Minibinder design against a DUF7718 domain-containing protein from Bacteroidota

Target sequence: MNEKEFFIYLGNRYSDKIRFHFKKEKGKILDLLVQYESIINEKWVAIVRYDCAHGFFHRDILHPKGDKEKKVIDVPDLKYGFKFAKQDMEDRWEWYKEQYLIKMTNDK

Starting binder, 64 residues: EDFDAINAEIQALQAKLMALLDKMIDSDDSSEGSGSSDSDEDAAFDRLREQLERQAAIELSMLD

Co-folded model of the target and the binder:
Amino acid sequence: MNEKEFFIYLGNRYSDKIRFHFKKEKGKILDLLVQYESIINEKWVAIVRYDCAHGFFHRDILHPKGDKEKKVIDVPDLKYGFKFAKQDMEDRWEWYKEQYLIKMTNDK
Amino acid sequence: EDFDAINAEIQALQAKLMALLDKMIDSDDSSEGSGSSDSDEDAAFDRLREQLERQAAIELSMLD
Repeated sequence: MNEKEFFIYLGNRYSDKIRFHFKKEKGKILDLLVQYESIINEKWVAIVRYDCAHGFFHRDILHPKGDKEKKVIDVPDLKYGFKFAKQDMEDRWEWYKEQYLIKMTNDK
Repeated sequence: EDFDAINAEIQALQAKLMALLDKMIDSDDSSEGSGSSDSDEDAAFDRLREQLERQAAIELSMLD
């Protein structure tokens, strides 16, 4: 059984990162998490999360108030889900962060 | 420039870590080979992760 958790930084300010967690057993991915996190108000907060909870692969966009937007992501398997989530975050993390910050100011 | 060198090293470590991760995720059809290579991949992954964490900590301390 192989279970790993780690992160990589986005950009060059070390204030944004992707957290990866996967659990693999006998050649099968049992659990997968790919999560974009950013420092906001001196704390790491989760902004986007891809995981396979509840038996399907989905993306959660997390809002400052604690609610979320869930979207099912149709992938042939979790290997493709991993690559899809990684690419999405590498491409769009700045947009995701901007939307989060906009919602913070609107909630005041 | 110290920041440029540290950034380049961190990016290189991250690239190696991600390449090894891709290999580990894609190796489900090689798991039957159950040999010493599995423990070697775990050790290499952990070493790269630790190196990345150390370099990132250096960079963060320099921003203070």

The target site was a face of β-strands carrying F6, F7, I8, Y9, F20 and F22, with Y14 on an adjoining loop and F82 on a helix. Target lysines K4, K24, K79, K83 and K86 bordered it, and the binder lay across it with two helices joined by a loop. All structures and binding effects here are model predictions, not experimental findings. Each round edited the reference, meaning the best binder so far, and was compared with it.

Round 1 combined N7T and F45H, and the calculation disfavored the pair. Binder N7 had hydrogen-bonded to target Y14, and binder F45 had rested against target K4 and F6. The variant could not be placed reliably. Histidine may have been too polar to replace that phenyl ring, but the edits were not separated.

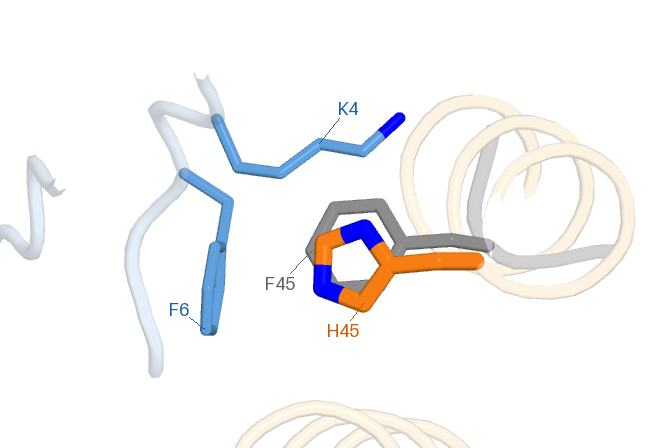
F45H beside target K4 and F6, with the old side chain gray, the new one orange and target residues blue. These views use one predicted model apiece and draw its polar contacts as dashes; the text counts only contacts that most of the models share.

Round 2 made S27N, with no change in predicted affinity. Both serine and asparagine at this loop position only grazed target K24.

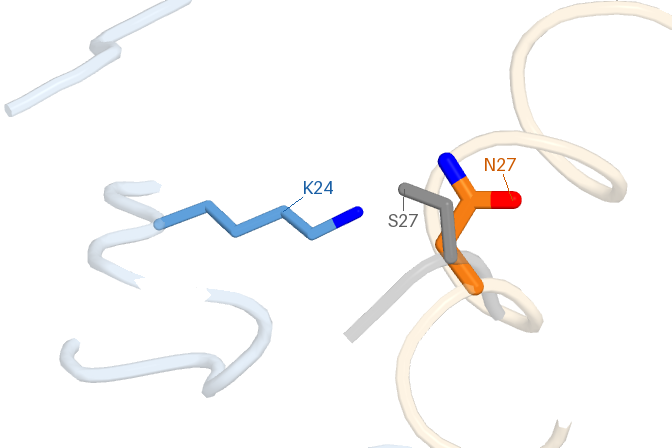
S27N beside target K24.

In round 3, E53L left the design about as likely to bind, by the model. Leucine packed against target F7, which glutamate had only brushed. In the binder loop, S27 gained a backbone hydrogen bond to target K24, while D28 left target G27.

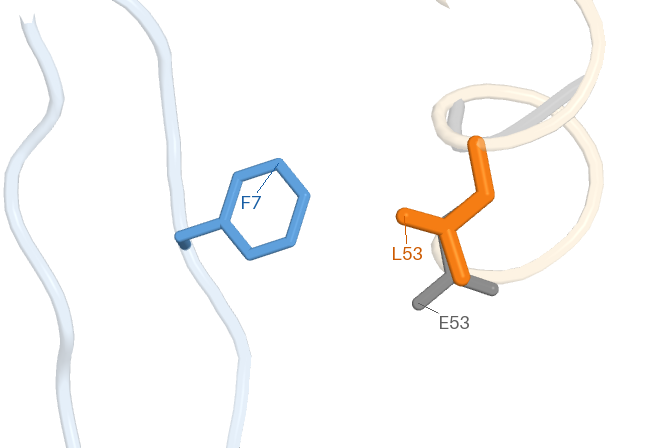
E53L beside target F7.

Round 4 paired N7L with M24R, and predicted affinity decreased. No reliable bound structure emerged. Leucine could not reproduce the hydrogen bond from binder N7 to target Y14. Binder M24 had bonded through its backbone to target K24, so arginine may have brought positive charge too near a lysine.

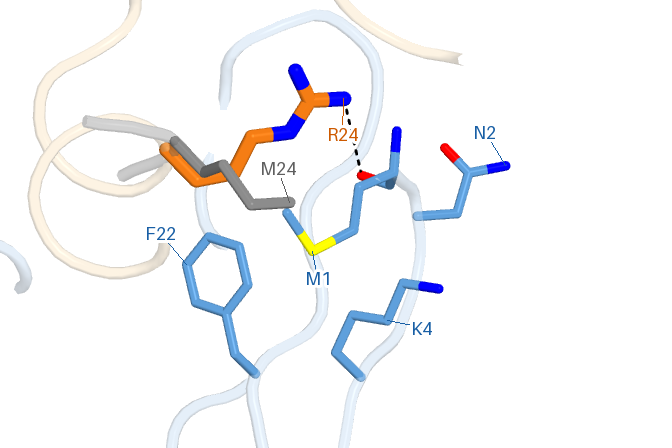
M24R with target M1, N2, K4 and F22.

Round 5 brought M24Q, R49M and E59Q, which the calculation neither favored nor disfavored. Binder Q24 kept the backbone bond and packed on target F22. Binder M49 reached target F7 as well as F6, and binder Q59 stayed against target Y14.

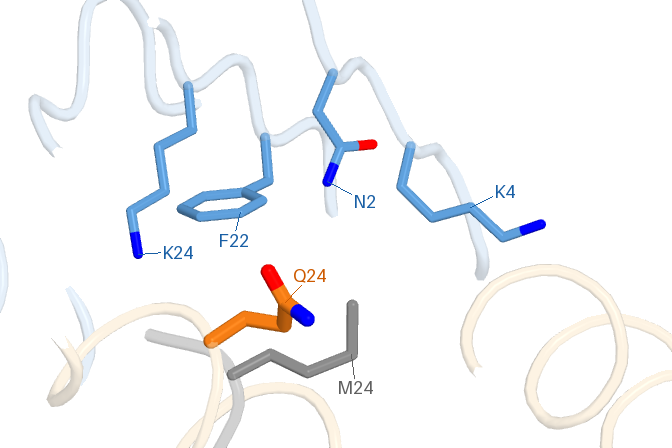
M24Q with target N2, K4, F22 and K24.

With D26S and R49K in round 6, predicted affinity held level. Position 26 exchanged a salt bridge to target K83 for a backbone hydrogen bond to target K79. Binder K49 stayed on target F6 and bonded to the backbone of target E5, while binder D28 lost its salt bridge to target K79. Gains and losses may have cancelled.

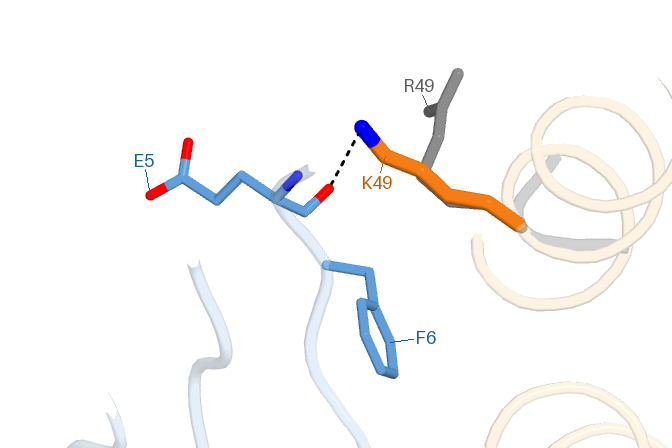
R49K beside target E5 and F6.

Round 7 introduced D26Q and L52F, and the design was more likely to bind, by the model. Binder Q26 gave up the salt bridge but lay along target K83 and made a backbone hydrogen bond with target K79. Binder L52 had scarcely reached target F7, whereas phenylalanine packed on both F7 and Y9. Added aromatic contact is a plausible explanation, though neither edit was tested alone. Both were carried into the new reference.

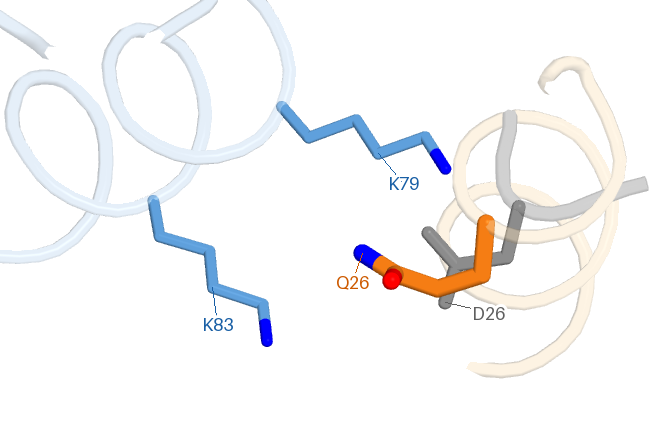
D26Q beside target K79 and K83.

Round 8 combined L21Q, R49K and F52V, and predicted affinity fell sharply. The model found no dependable placement. Binder L21 had sat among target F6, F20, F22 and F82, a poor setting for a polar amide, and valine was probably too short to span target F7 and Y9. R49K had been tolerated in round 6, making it the least likely cause.

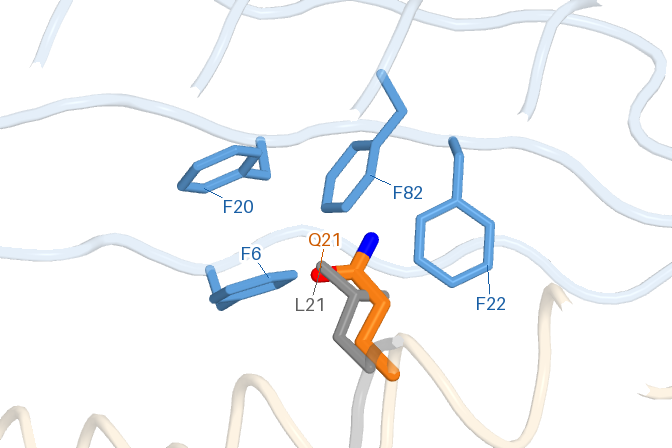
L21Q among target F6, F20, F22 and F82.

In round 9, D28Q and D42Y made no real difference to predicted affinity. Binder Q28 lost the salt bridge to target K79. Position 42, which touched target M1 in this reference, packed on target N2 and K4 as tyrosine, perhaps compensating.

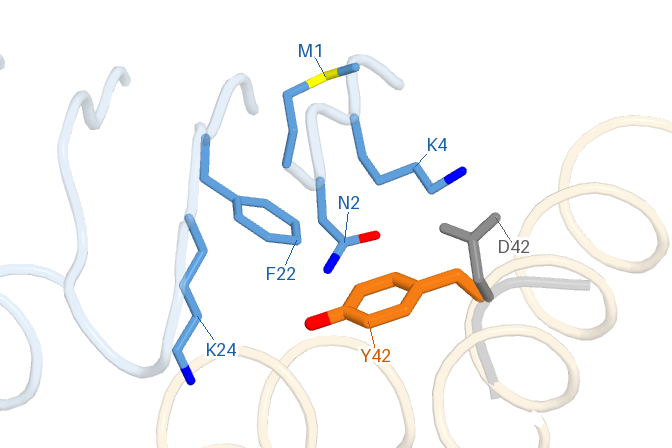
D42Y with target M1, N2, K4, F22 and K24.

Round 10 made L60D, and the calculation was indifferent. Leucine had packed on target Y14, while aspartate made no lasting contact, suggesting that this contact contributed little.

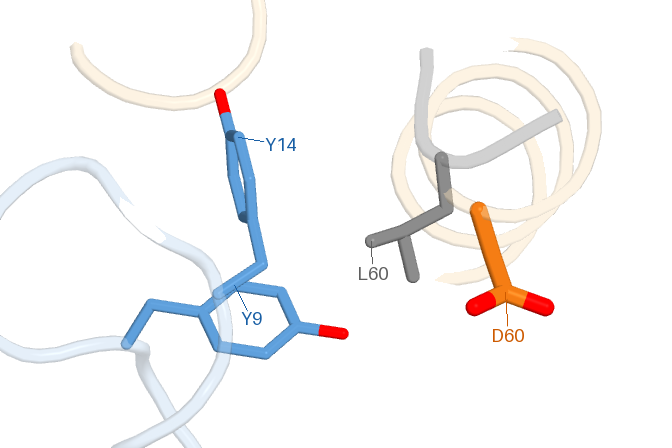
L60D near target Y9 and Y14.

Round 11 paired M24K with F45A and was strongly disfavored by the calculation. The binder could not be positioned with confidence. Alanine removed the ring that had covered target K4 and F6, and lysine put a charge where methionine had packed on target F22. Both echoed changes from rounds 1 and 4, but their shares could not be separated.

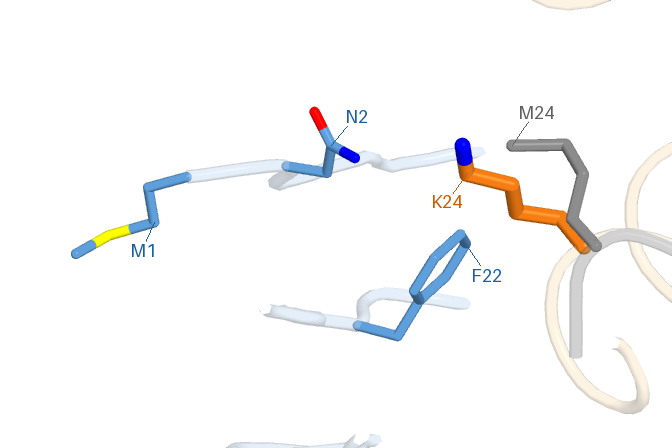
M24K with target M1, N2 and F22.

N7Q, in round 12, left predicted affinity where it was. Asparagine only skimmed target N12 and Y14 in this reference, and the longer amide did the same.

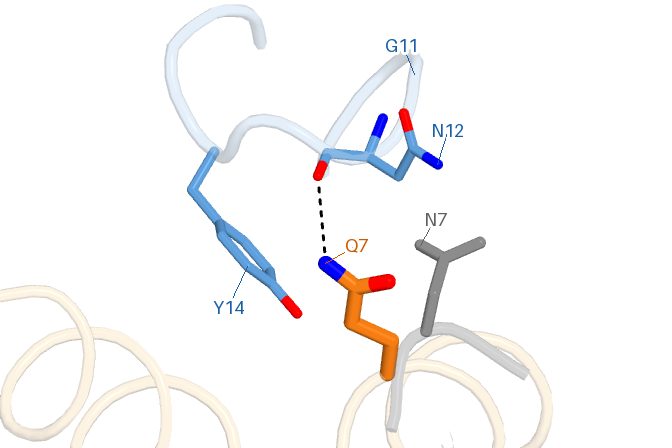
N7Q near target G11, N12 and Y14.

Round 13 combined Q14E, Q26D and S31G, making the design less likely to bind, by the model. Binder E14 kept its contact with target I8 and its bond to the backbone of target Y9, but no longer packed on Y9. A carboxylate may be costly on this hydrophobic strand. Binder D26 traded its bond with target K79 for the old salt bridge to target K83, and position 31 stayed clear of the target.

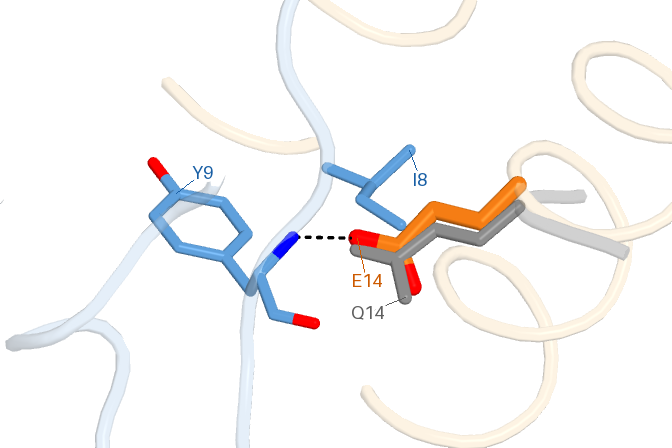
Q14E beside target I8 and Y9.

Round 14 made E59M, and predicted affinity increased greatly. Glutamate had hardly touched target Y14 in this reference, while methionine packed against it and binder L60 lost that contact. A flexible, nonpolar side chain probably suited the ring better than glutamate or the glutamine of round 5. This single edit was carried into the reference.

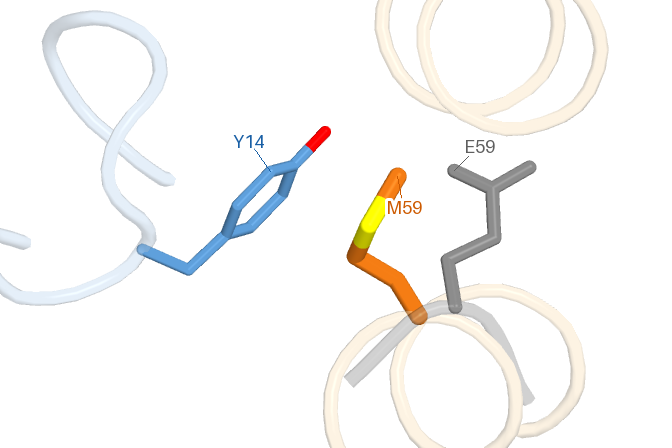
E59M beside target Y14.

Round 15 brought L21A, D38E and D42S, and the calculation favored them. Binder A21 kept only target F6 from the aromatic cluster, but binder M18 gained target F82 and binder A56 gained target Y9. The smaller residue may have let the helices settle differently without introducing polarity, as glutamine had. Binder S42 replaced a salt bridge to target K4 with side-chain and backbone hydrogen bonds, and position 38 stayed out of contact. All three edits entered the reference, with none individually credited.

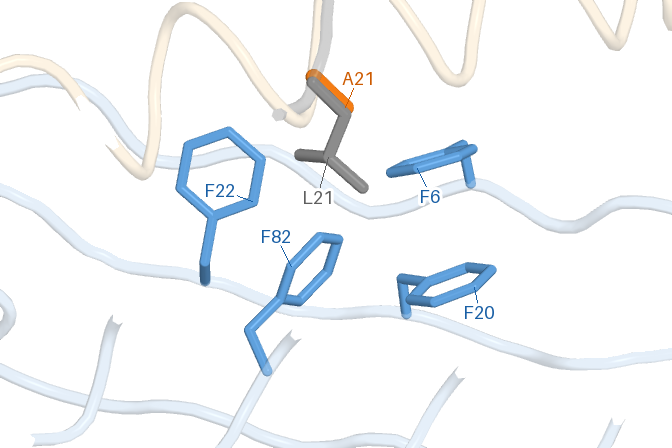
L21A among target F6, F20, F22 and F82.

Round 16 tried D22Y, M24I and Q26D, with predicted affinity essentially unchanged. Binder Y22 swapped a salt bridge to target K83 for packing on target F82 and K83, while binder D26 took up a bridge to that lysine. Binder I24 lost target K4 but kept target F22 and the backbone bond to target K24.

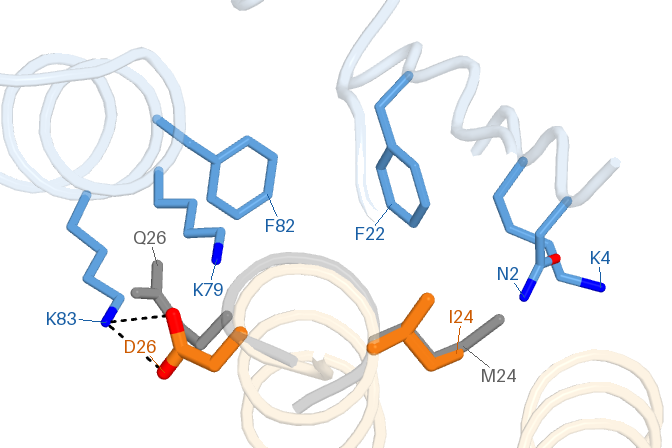
M24I and Q26D with target N2, K4, F22, K79, F82 and K83.

Round 17 combined D22Y and M24I with R47E, and the design was no more or less likely to bind, by the model. Binder Y22 and I24 behaved as before, and position 47 had no stable target contact. Binder Q26 lost its hydrogen bond to target K79 and its packing on target K83, possibly offsetting the tyrosine's new contact.

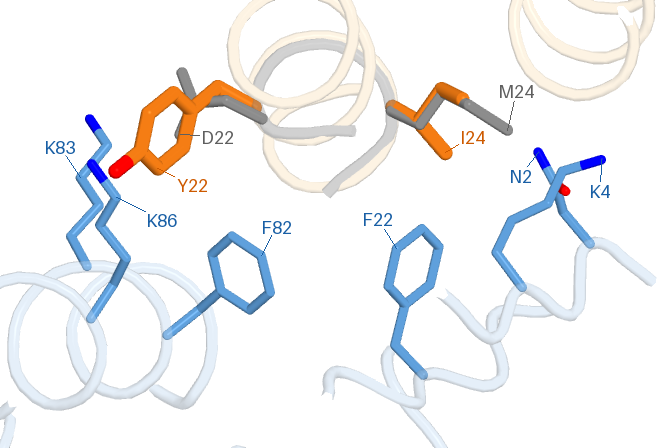
M24I and D22Y with target N2, K4, F22, F82, K83 and K86.

Round 18 made L17Y, Q26L and R49S, and predicted affinity decreased steeply. Binder S49 lost the contact arginine had made with target F6. Binder L26 packed on target K79, F82 and K83 but lost the hydrogen bond to K79. Binder Y17 stayed on target F6 and bonded to the backbone of target F7. Uncovering F6 may have mattered, but the contacts do not fully explain so large a drop.

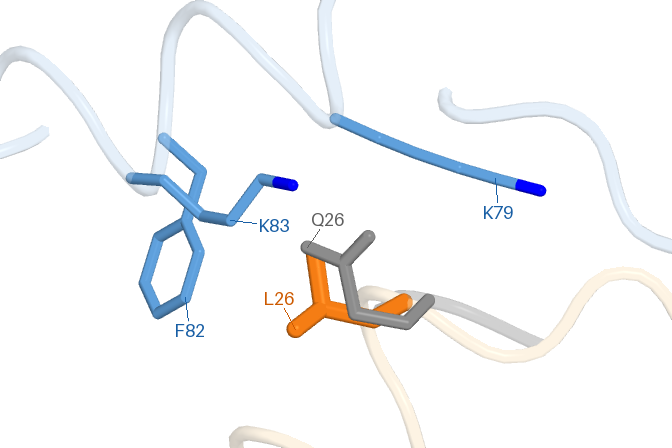
Q26L with target K79, F82 and K83.

The best design overall came from round 15 and carried L21A, D26Q, D38E, D42S, L52F and E59M. It had a confidently modelled interface and was predicted to be far more likely to bind than the starting binder.

Final sequence: EDFDAINAEIQALQAKLMALADKMIQSDDSSEGSGSSESDESAAFDRLREQFERQAAIMLSMLD

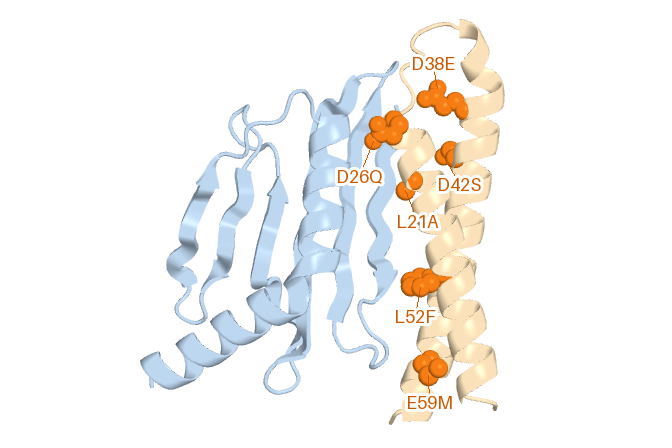
The final complex, with the target pale blue, the binder pale orange and side chains that differ from the start as orange spheres.

For this target, the predictions favor nonpolar cover over its aromatic residues. The clearest case is binder M59 on target Y14, followed, less certainly, by binder F52 across target F7 and Y9. Binder L17, M18, A21, I25 and F45 cover the patch around target F6, F22 and F82. Position 49 appears to need a long side chain against target F6, with arginine, lysine and methionine all tolerated.

At the edges, the favored design has neutral hydrogen-bonding residues, with binder Q14 at the backbone of target Y9, binder Q26 at target K79 and binder S42 at target K4. Salt bridges to the target's lysines were often replaceable. The predictions argue against positive charge at binder position 24, replacing F45 with histidine or alanine, glutamine at 21, glutamate at 14 and short side chains at 49 or 52, although each warning rests on edits made in combination.